Student: The target is the cytochrome bc1 complex Rieske iron-sulfur subunit from Actinomycetes.

Target sequence: MAETPRFPVPPTRRRIVAAAGGVGLAAALAACGNSDDSSNDASSDTSSPSSSAPATDPTTSDAGAAPSTSAAAGGGTPLGKTSDIPVGGGKIFADQKVVVTQPTAGQYKAFSSTCTHQGCQVASVSDGTINCPCHGSKFHVADGSVAGGPAMAPLPPEKVTVSGGQVMLDS

Starting minibinder: SEWERATVNIDGERVRIYVWREGNIVYIHYTNYERRIRRRIRRVIYRYVGEYRMGYYRNISDRKIERIIRDLR

This is the structural model for those sequences.
Amino acid sequence: MAETPRFPVPPTRRRIVAAAGGVGLAAALAACGNSDDSSNDASSDTSSPSSSAPATDPTTSDAGAAPSTSAAAGGGTPLGKTSDIPVGGGKIFADQKVVVTQPTAGQYKAFSSTCTHQGCQVASVSDGTINCPCHGSKFHVADGSVAGGPAMAPLPPEKVTVSGGQVMLDS
Amino acid sequence: SEWERATVNIDGERVRIYVWREGNIVYIHYTNYERRIRRRIRRVIYRYVGEYRMGYYRNISDRKIERIIRDLR
Repeated sequence: MAETPRFPVPPTRRRIVAAAGGVGLAAALAACGNSDDSSNDASSDTSSPSSSAPATDPTTSDAGAAPSTSAAAGGGTPLGKTSDIPVGGGKIFADQKVVVTQPTAGQYKAFSSTCTHQGCQVASVSDGTINCPCHGSKFHVADGSVAGGPAMAPLPPEKVTVSGGQVMLDS
Repeated sequence: SEWERATVNIDGERVRIYVWREGNIVYIHYTNYERRIRRRIRRVIYRYVGEYRMGYYRNISDRKIERIIRDLR
């Protein structure tokens, strides 16, 4: 279920006519539908069995089976190895304009590396954020949402496939 | 809703275009902001919307967005 992040969107500062009063009155006008969109609420509870994560480290080095032959023929662009992507952090692949993050071990996400403020390229990933150097926008590694700065929209997601320790950018 | 993505070719460059809608606001984002690419994209947006701003627009219908993407392809 995709979460719809809600971002305020100032159009470059208040250059808009400060439609000062007209606040969300227009929203009230939507009453015309009487759209009682009672959300389906099946308050789906999460039963929470506290299962522990596996505690055992499997072990052994898995010798030599890092064949570069992946099955994603024709559909992907190789980016790099999963070992180059820090847990809790990420790596920017500037040629493909993508940043790949690993918010938790083994979970990989990818986003456009082009900042949504004015199109600069993000330049670092640190302390849980993807950072744009132009005007200080920051985006969360977990989902690309805005964490700070002037950007108002999240980084768009991209698809990657991980296989055999290799990260491939889907086309 | 989520970002919609389309890939277009402008001057031999593959450019990814992303569109996100939130209420009456539409964000249009893309992966190449070189002047030549920006001018082509601005021109197509202006054709259907009558204005261009950096990053967001108000009250653009889905049909206009579809036409913008088609004209950029």

Tutor: All structures and binding outcomes here are computed predictions, not measurements.

Student: Does the binder edit H29→Y bring about stronger binding than the starting design has?

Tutor: No, predicted binding is about the same, so H29 stays. On the binder's third strand, it hydrogen-bonds to the backbone of target T114 and rests against T114, T116 and P156. Tyrosine shifts the pose and touches T116 and A153 instead, while binder Y27 loses A153. The new packing may roughly offset the losses.

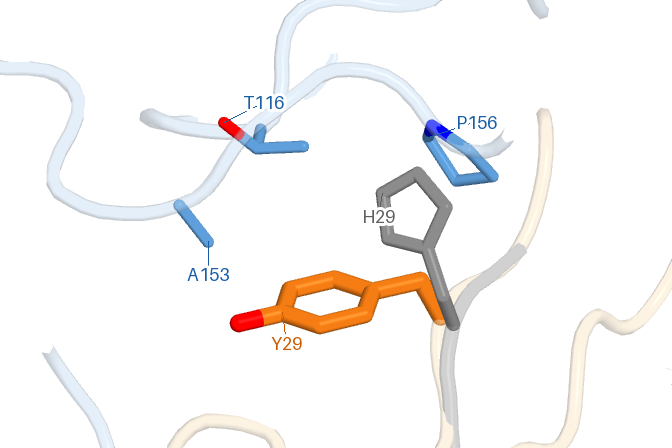
H29→Y is shown with the old side chain gray, the new one orange, and target T116, A153 and P156 blue. Dashes in these pictures mark polar contacts in a single prediction; a bond that most other predictions lack is treated as absent in the text.

Student: How does W3→Y alter the way the binder recognises the target?

Tutor: Predicted recognition is essentially unchanged, and W3 stays. This first-strand tryptophan lies against target P157. Tyrosine keeps that contact and adds a hydrogen bond to the proline's backbone. Either aromatic ring seems to suit the proline here.

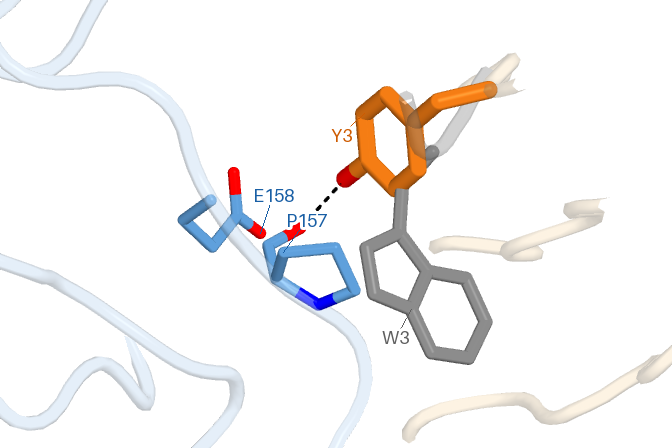
W3→Y is shown with target P157 and E158.

Student: If we swap in R5→M, does the binder hold on any differently?

Tutor: Yes, it is predicted to lose hold. R5, also on the first strand, forms a salt bridge with target E158 and a hydrogen bond to the S171 backbone. Methionine's uncharged side chain can supply neither, which may matter in this design, but the variant has no reliable pose to confirm that.

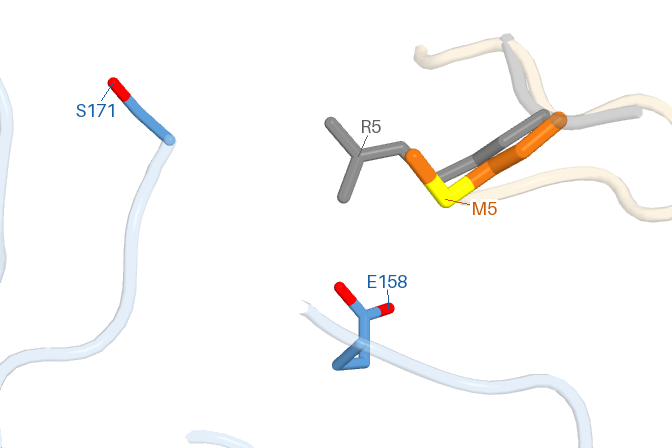
R5→M is overlaid on the earlier pose beside target E158 and S171.

Student: How does Y27→L change binding?

Tutor: It boosts predicted binding, giving a new best design so far. On the third strand, tyrosine touches target A153, whereas leucine touches T116. As the pose shifts, binder W3 gains target L155, W20 gains A153, and Y56 hydrogen-bonds to the A153 backbone, though T31 loses its backbone bond to K97. The smaller side chain may let its aromatic neighbours settle against the target.

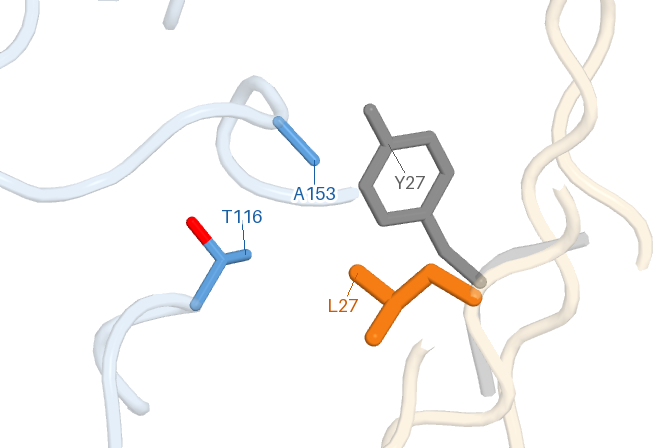
Y27→L is shown with target T116 and A153.

Student: With L27 carried forward, does the binder attach better after H29→N?

Tutor: No, it is predicted to attach less well. Asparagine hydrogen-bonds to target T114 and Q121 and touches K97, but gives up histidine's packing on T116 and P156. In the shifted pose, binder L27 gains T114 and P156, while Y33 loses T114, and W3 trades packing on P154 and L155 for a bond to the P154 backbone. The new contacts apparently cannot replace the ring's fit.

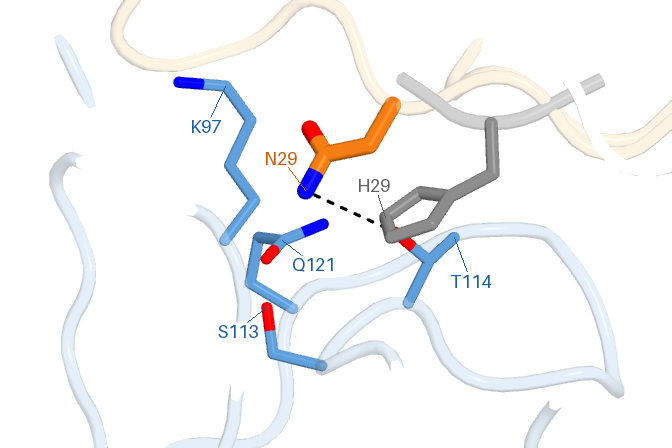
H29→N is shown with target K97, S113, T114 and Q121.

Student: I'm considering ordering the W3→G variant. Does it bind better or worse than the best design so far?

Tutor: Far worse, by prediction, with no dependable pose. W3 now spreads across target P154, L155, P156 and P157. Glycine has no side chain to cover that nonpolar stretch and may also loosen the strand. Since tyrosine is tolerated earlier, a broad ring is probably what counts.

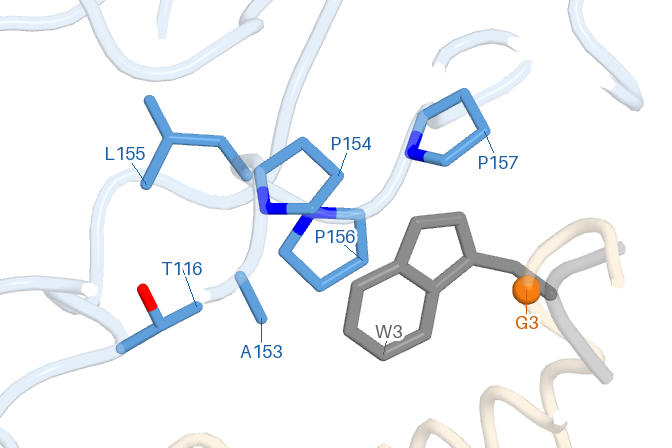
W3→G is overlaid on the earlier pose beside target T116 and A153 through P157.

Student: Does Y30→K bring about stronger binding?

Tutor: No, predicted binding weakens. Y30, on the third strand, only grazes target T114, and lysine only grazes K97, in a different pose. Such faint contacts don't explain the drop.

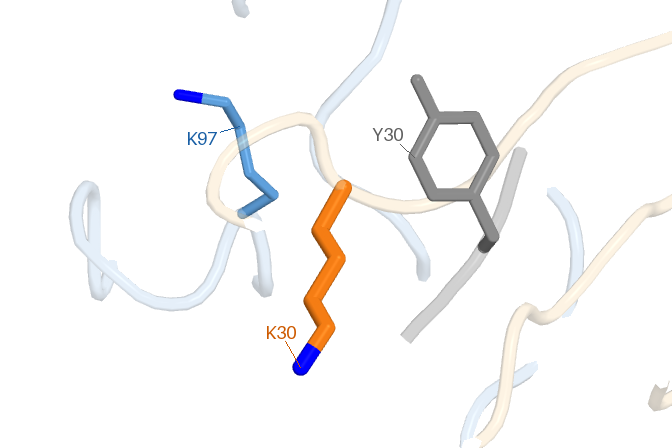
Y30→K is shown with target K97.

Student: How does H29→F alter recognition?

Tutor: Predicted recognition worsens sharply, and no convincing pose emerges. Phenylalanine keeps a ring but cannot make histidine's hydrogen bond to the target T114 backbone. Asparagine's result suggests that polarity alone is insufficient too, so histidine may fit by combining both features. Tyrosine's tolerance comes before L27 and with a shifted pose, so it is not a direct comparison.

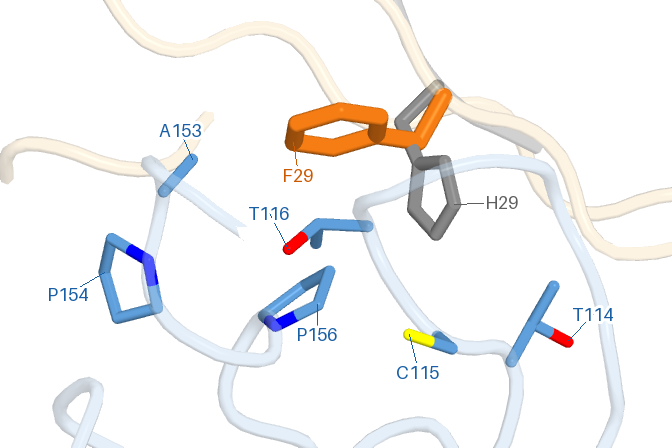
H29→F is overlaid on the earlier pose beside target T114, C115, T116, A153, P154 and P156.

Student: With R35→S, does the binder hold on any differently?

Tutor: Yes, it is predicted to hold on better, and this becomes the best design so far. R35, in the binder's first helix, forms a salt bridge with target D41. Serine has no lasting target contact, and the pose shifts. D41 lies outside the main site in a probably flexible stretch, so that bridge may be worth little, but the contacts don't explain the gain.

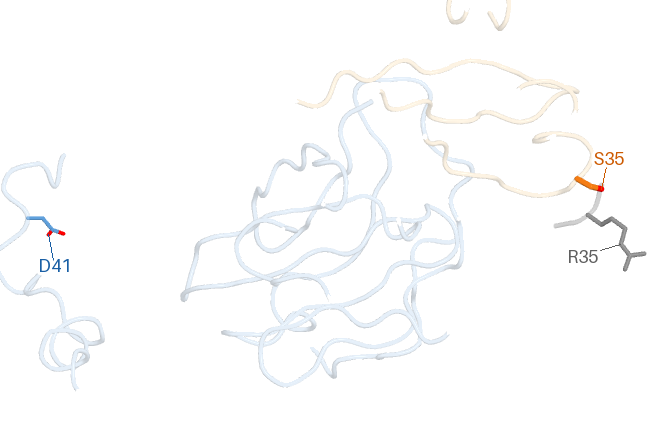
R35→S is shown with target D41.

Student: On the design with L27 and S35, what does R5→S do to binding?

Tutor: It leaves predicted binding about as it is, so R5 stays. The salt bridge to target E158 disappears, serine makes no persistent contact, and the pose is different. The bridge therefore seems dispensable here, and its loss alone may not account for methionine's result in the starting design.

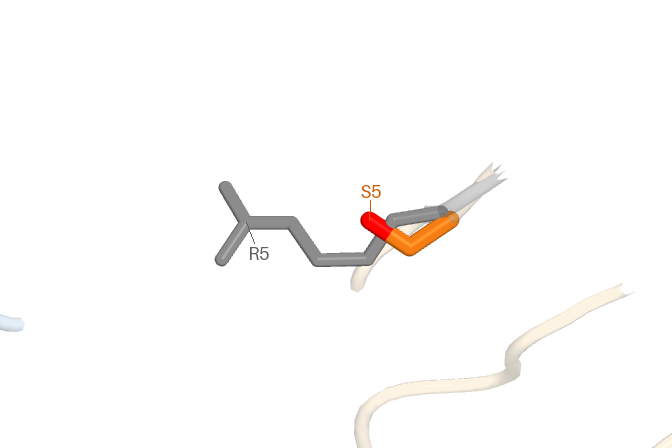
R5→S is shown with no target residue near enough to draw.

Student: Does the binder attach better after R14→K?

Tutor: No, it is predicted to attach about as before, and R14 stays. Neither side chain at this second-strand position keeps in touch with the target. The pose shifts, but the edit preserves the positive charge, which may be why it matters little.

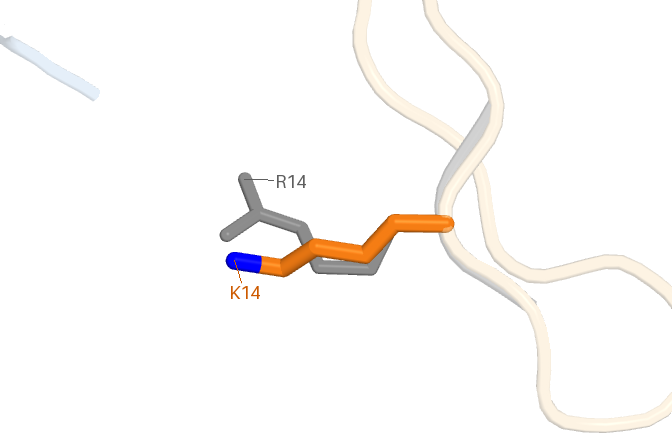
R14→K is shown with no target residue in range.

Student: Would I25→E be a better or worse variant to order?

Tutor: Much worse, as predicted binding drops steeply. Neither residue at this third-strand position contacts the target steadily. Yet the pose shifts, binder L27 loses target T116, and Y56 loses both M152 and its bond to the A153 backbone. Replacing a strand-favoring hydrophobic residue with a charged one may disturb the support for these neighbours.

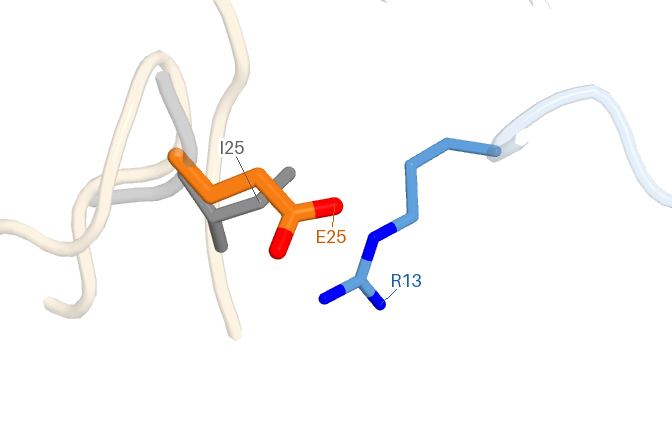
I25→E is shown with target R13.

Student: Does W20→Y give stronger binding than the best design so far?

Tutor: No, predicted binding weakens greatly. From the second strand, W20 lies against target A153 and P154, while tyrosine finds no stable contact. With the shift in pose, binder L27 loses T116 and Y56 loses its bond to A153. This spot seems to need tryptophan's larger surface.

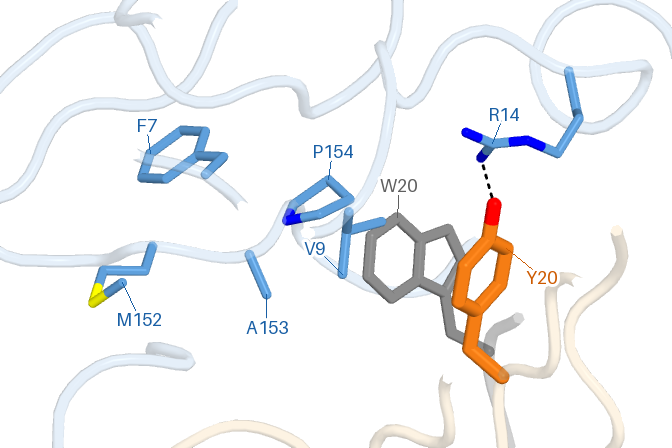
W20→Y is shown with target F7, V9, R14, M152, A153 and P154.

Student: How does R16→Y alter recognition?

Tutor: Predicted recognition worsens. R16, on the second strand, hydrogen-bonds to the backbones of target Q96 and K97 and forms a salt bridge with E158. Tyrosine keeps none of this, and binder Y18 loses its packing on S112 and E158. The shifted pose adds contacts for binder W3, T31 and Y56, but they apparently cannot replace a long, charged group that serves several partners at once.

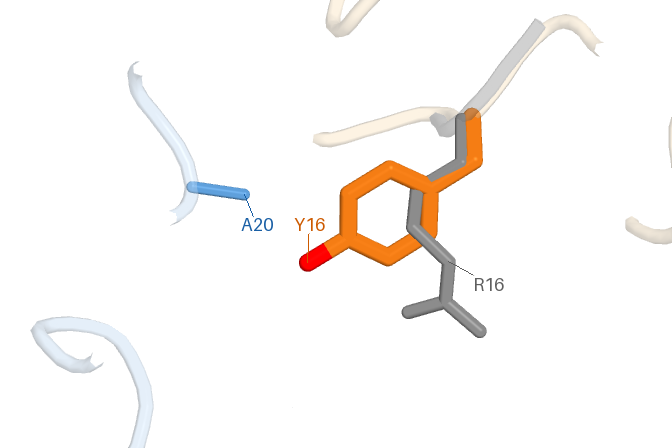
R16→Y is shown with target A20.

Student: If we swap in Y30→F, does the hold change?

Tutor: Yes, the modelled hold is weaker. Both rings merely brush target T114. However, the pose shifts: binder R16 loses its bonds to Q96 and K97 and Y18 loses S112, although I25 and Y56 gain contacts with target M152. Since lysine also does worse, tyrosine may help position the binder indirectly, in a way its own contacts don't reveal.

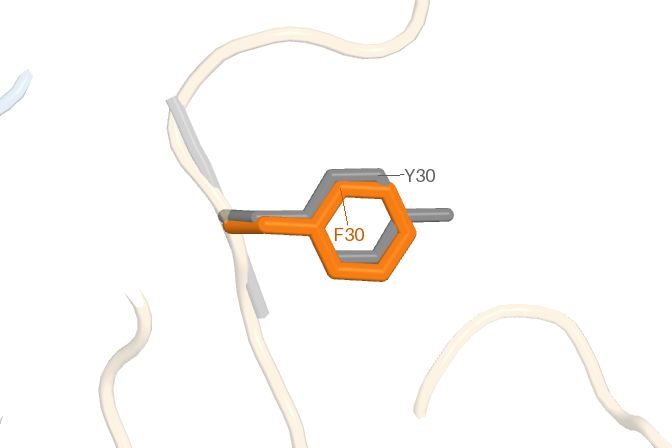
Y30→F is shown with no target residue close enough to include.

Student: Briefly, how does Y56→T change binding?

Tutor: It erodes predicted binding. Y56, on the fourth strand, rests against target M152 and hydrogen-bonds to the A153 backbone. Threonine holds neither contact, probably because it is too short, and binder L27 loses T116 as the pose moves.

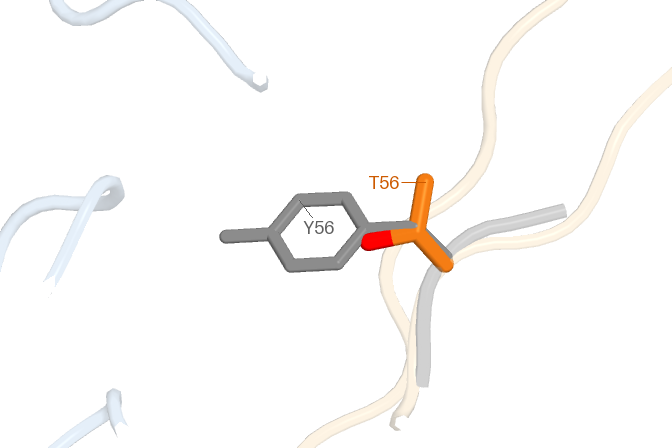
Y56→T is shown without any target residue nearby.

Student: Does the binder attach better after T31→S?

Tutor: Yes, it is predicted to attach far better, and the edit is kept. In the best design so far, this loop threonine makes a backbone hydrogen bond to target K97. Serine's backbone bonds to T114 instead, and in the shifted pose binder R5 gains packing on E158. Removing a methyl group may let the loop sit more comfortably, though these modest changes don't fully explain so large a gain.

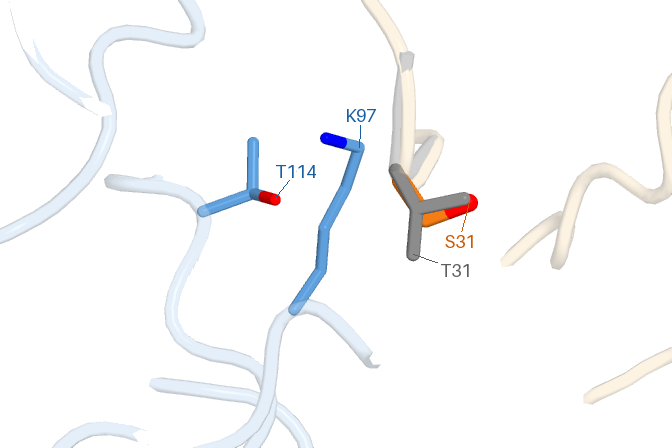
T31→S is shown with target K97 and T114.

Student: Which design comes out best overall?

Tutor: The one with Y27→L + R35→S + T31→S. It is predicted to bind far better than the start, with a confidently modelled interface.

Final sequence: SEWERATVNIDGERVRIYVWREGNIVLIHYSNYESRIRRRIRRVIYRYVGEYRMGYYRNISDRKIERIIRDLR

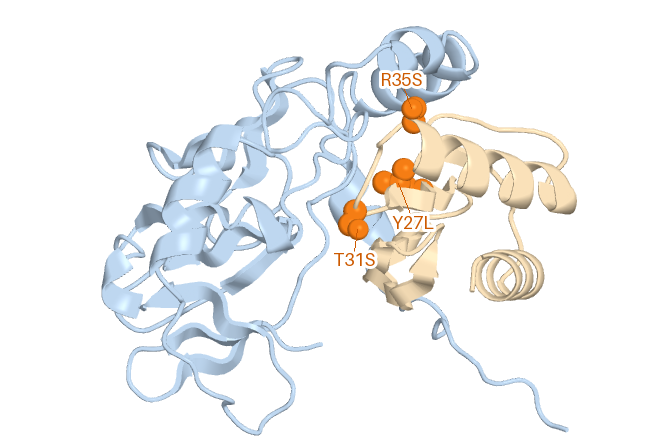
The final complex is shown with the target pale blue, the binder pale orange, and the side chains that differ from the start as orange spheres.

Student: What does this target want from a binder?

Tutor: The predictions favor aromatic cover for the target's stretch from M152 to P157: a broad ring at binder position 3, tryptophan at 20 and tyrosine at 56. At target T114 and T116, they favor histidine at 29 for both packing and hydrogen bonding, a compact leucine at 27 and a small serine at 31. Binder Y33 and M54 also reach target Q118, though neither is tested.

On the polar side, they favor arginine at binder 16, linking target E158 with the Q96 and K97 backbones, with Y18 alongside on S112, P156 and E158. R5's salt bridge seems less essential, and serine does better than arginine at 35.

The predictions argue against stripping the ring from binder position 3, shrinking 20 or 56, putting methionine at 5, or replacing H29 with asparagine or phenylalanine. They also favor leaving I25 and Y30 alone, as replacing them costs predicted binding even though they hardly contact the target.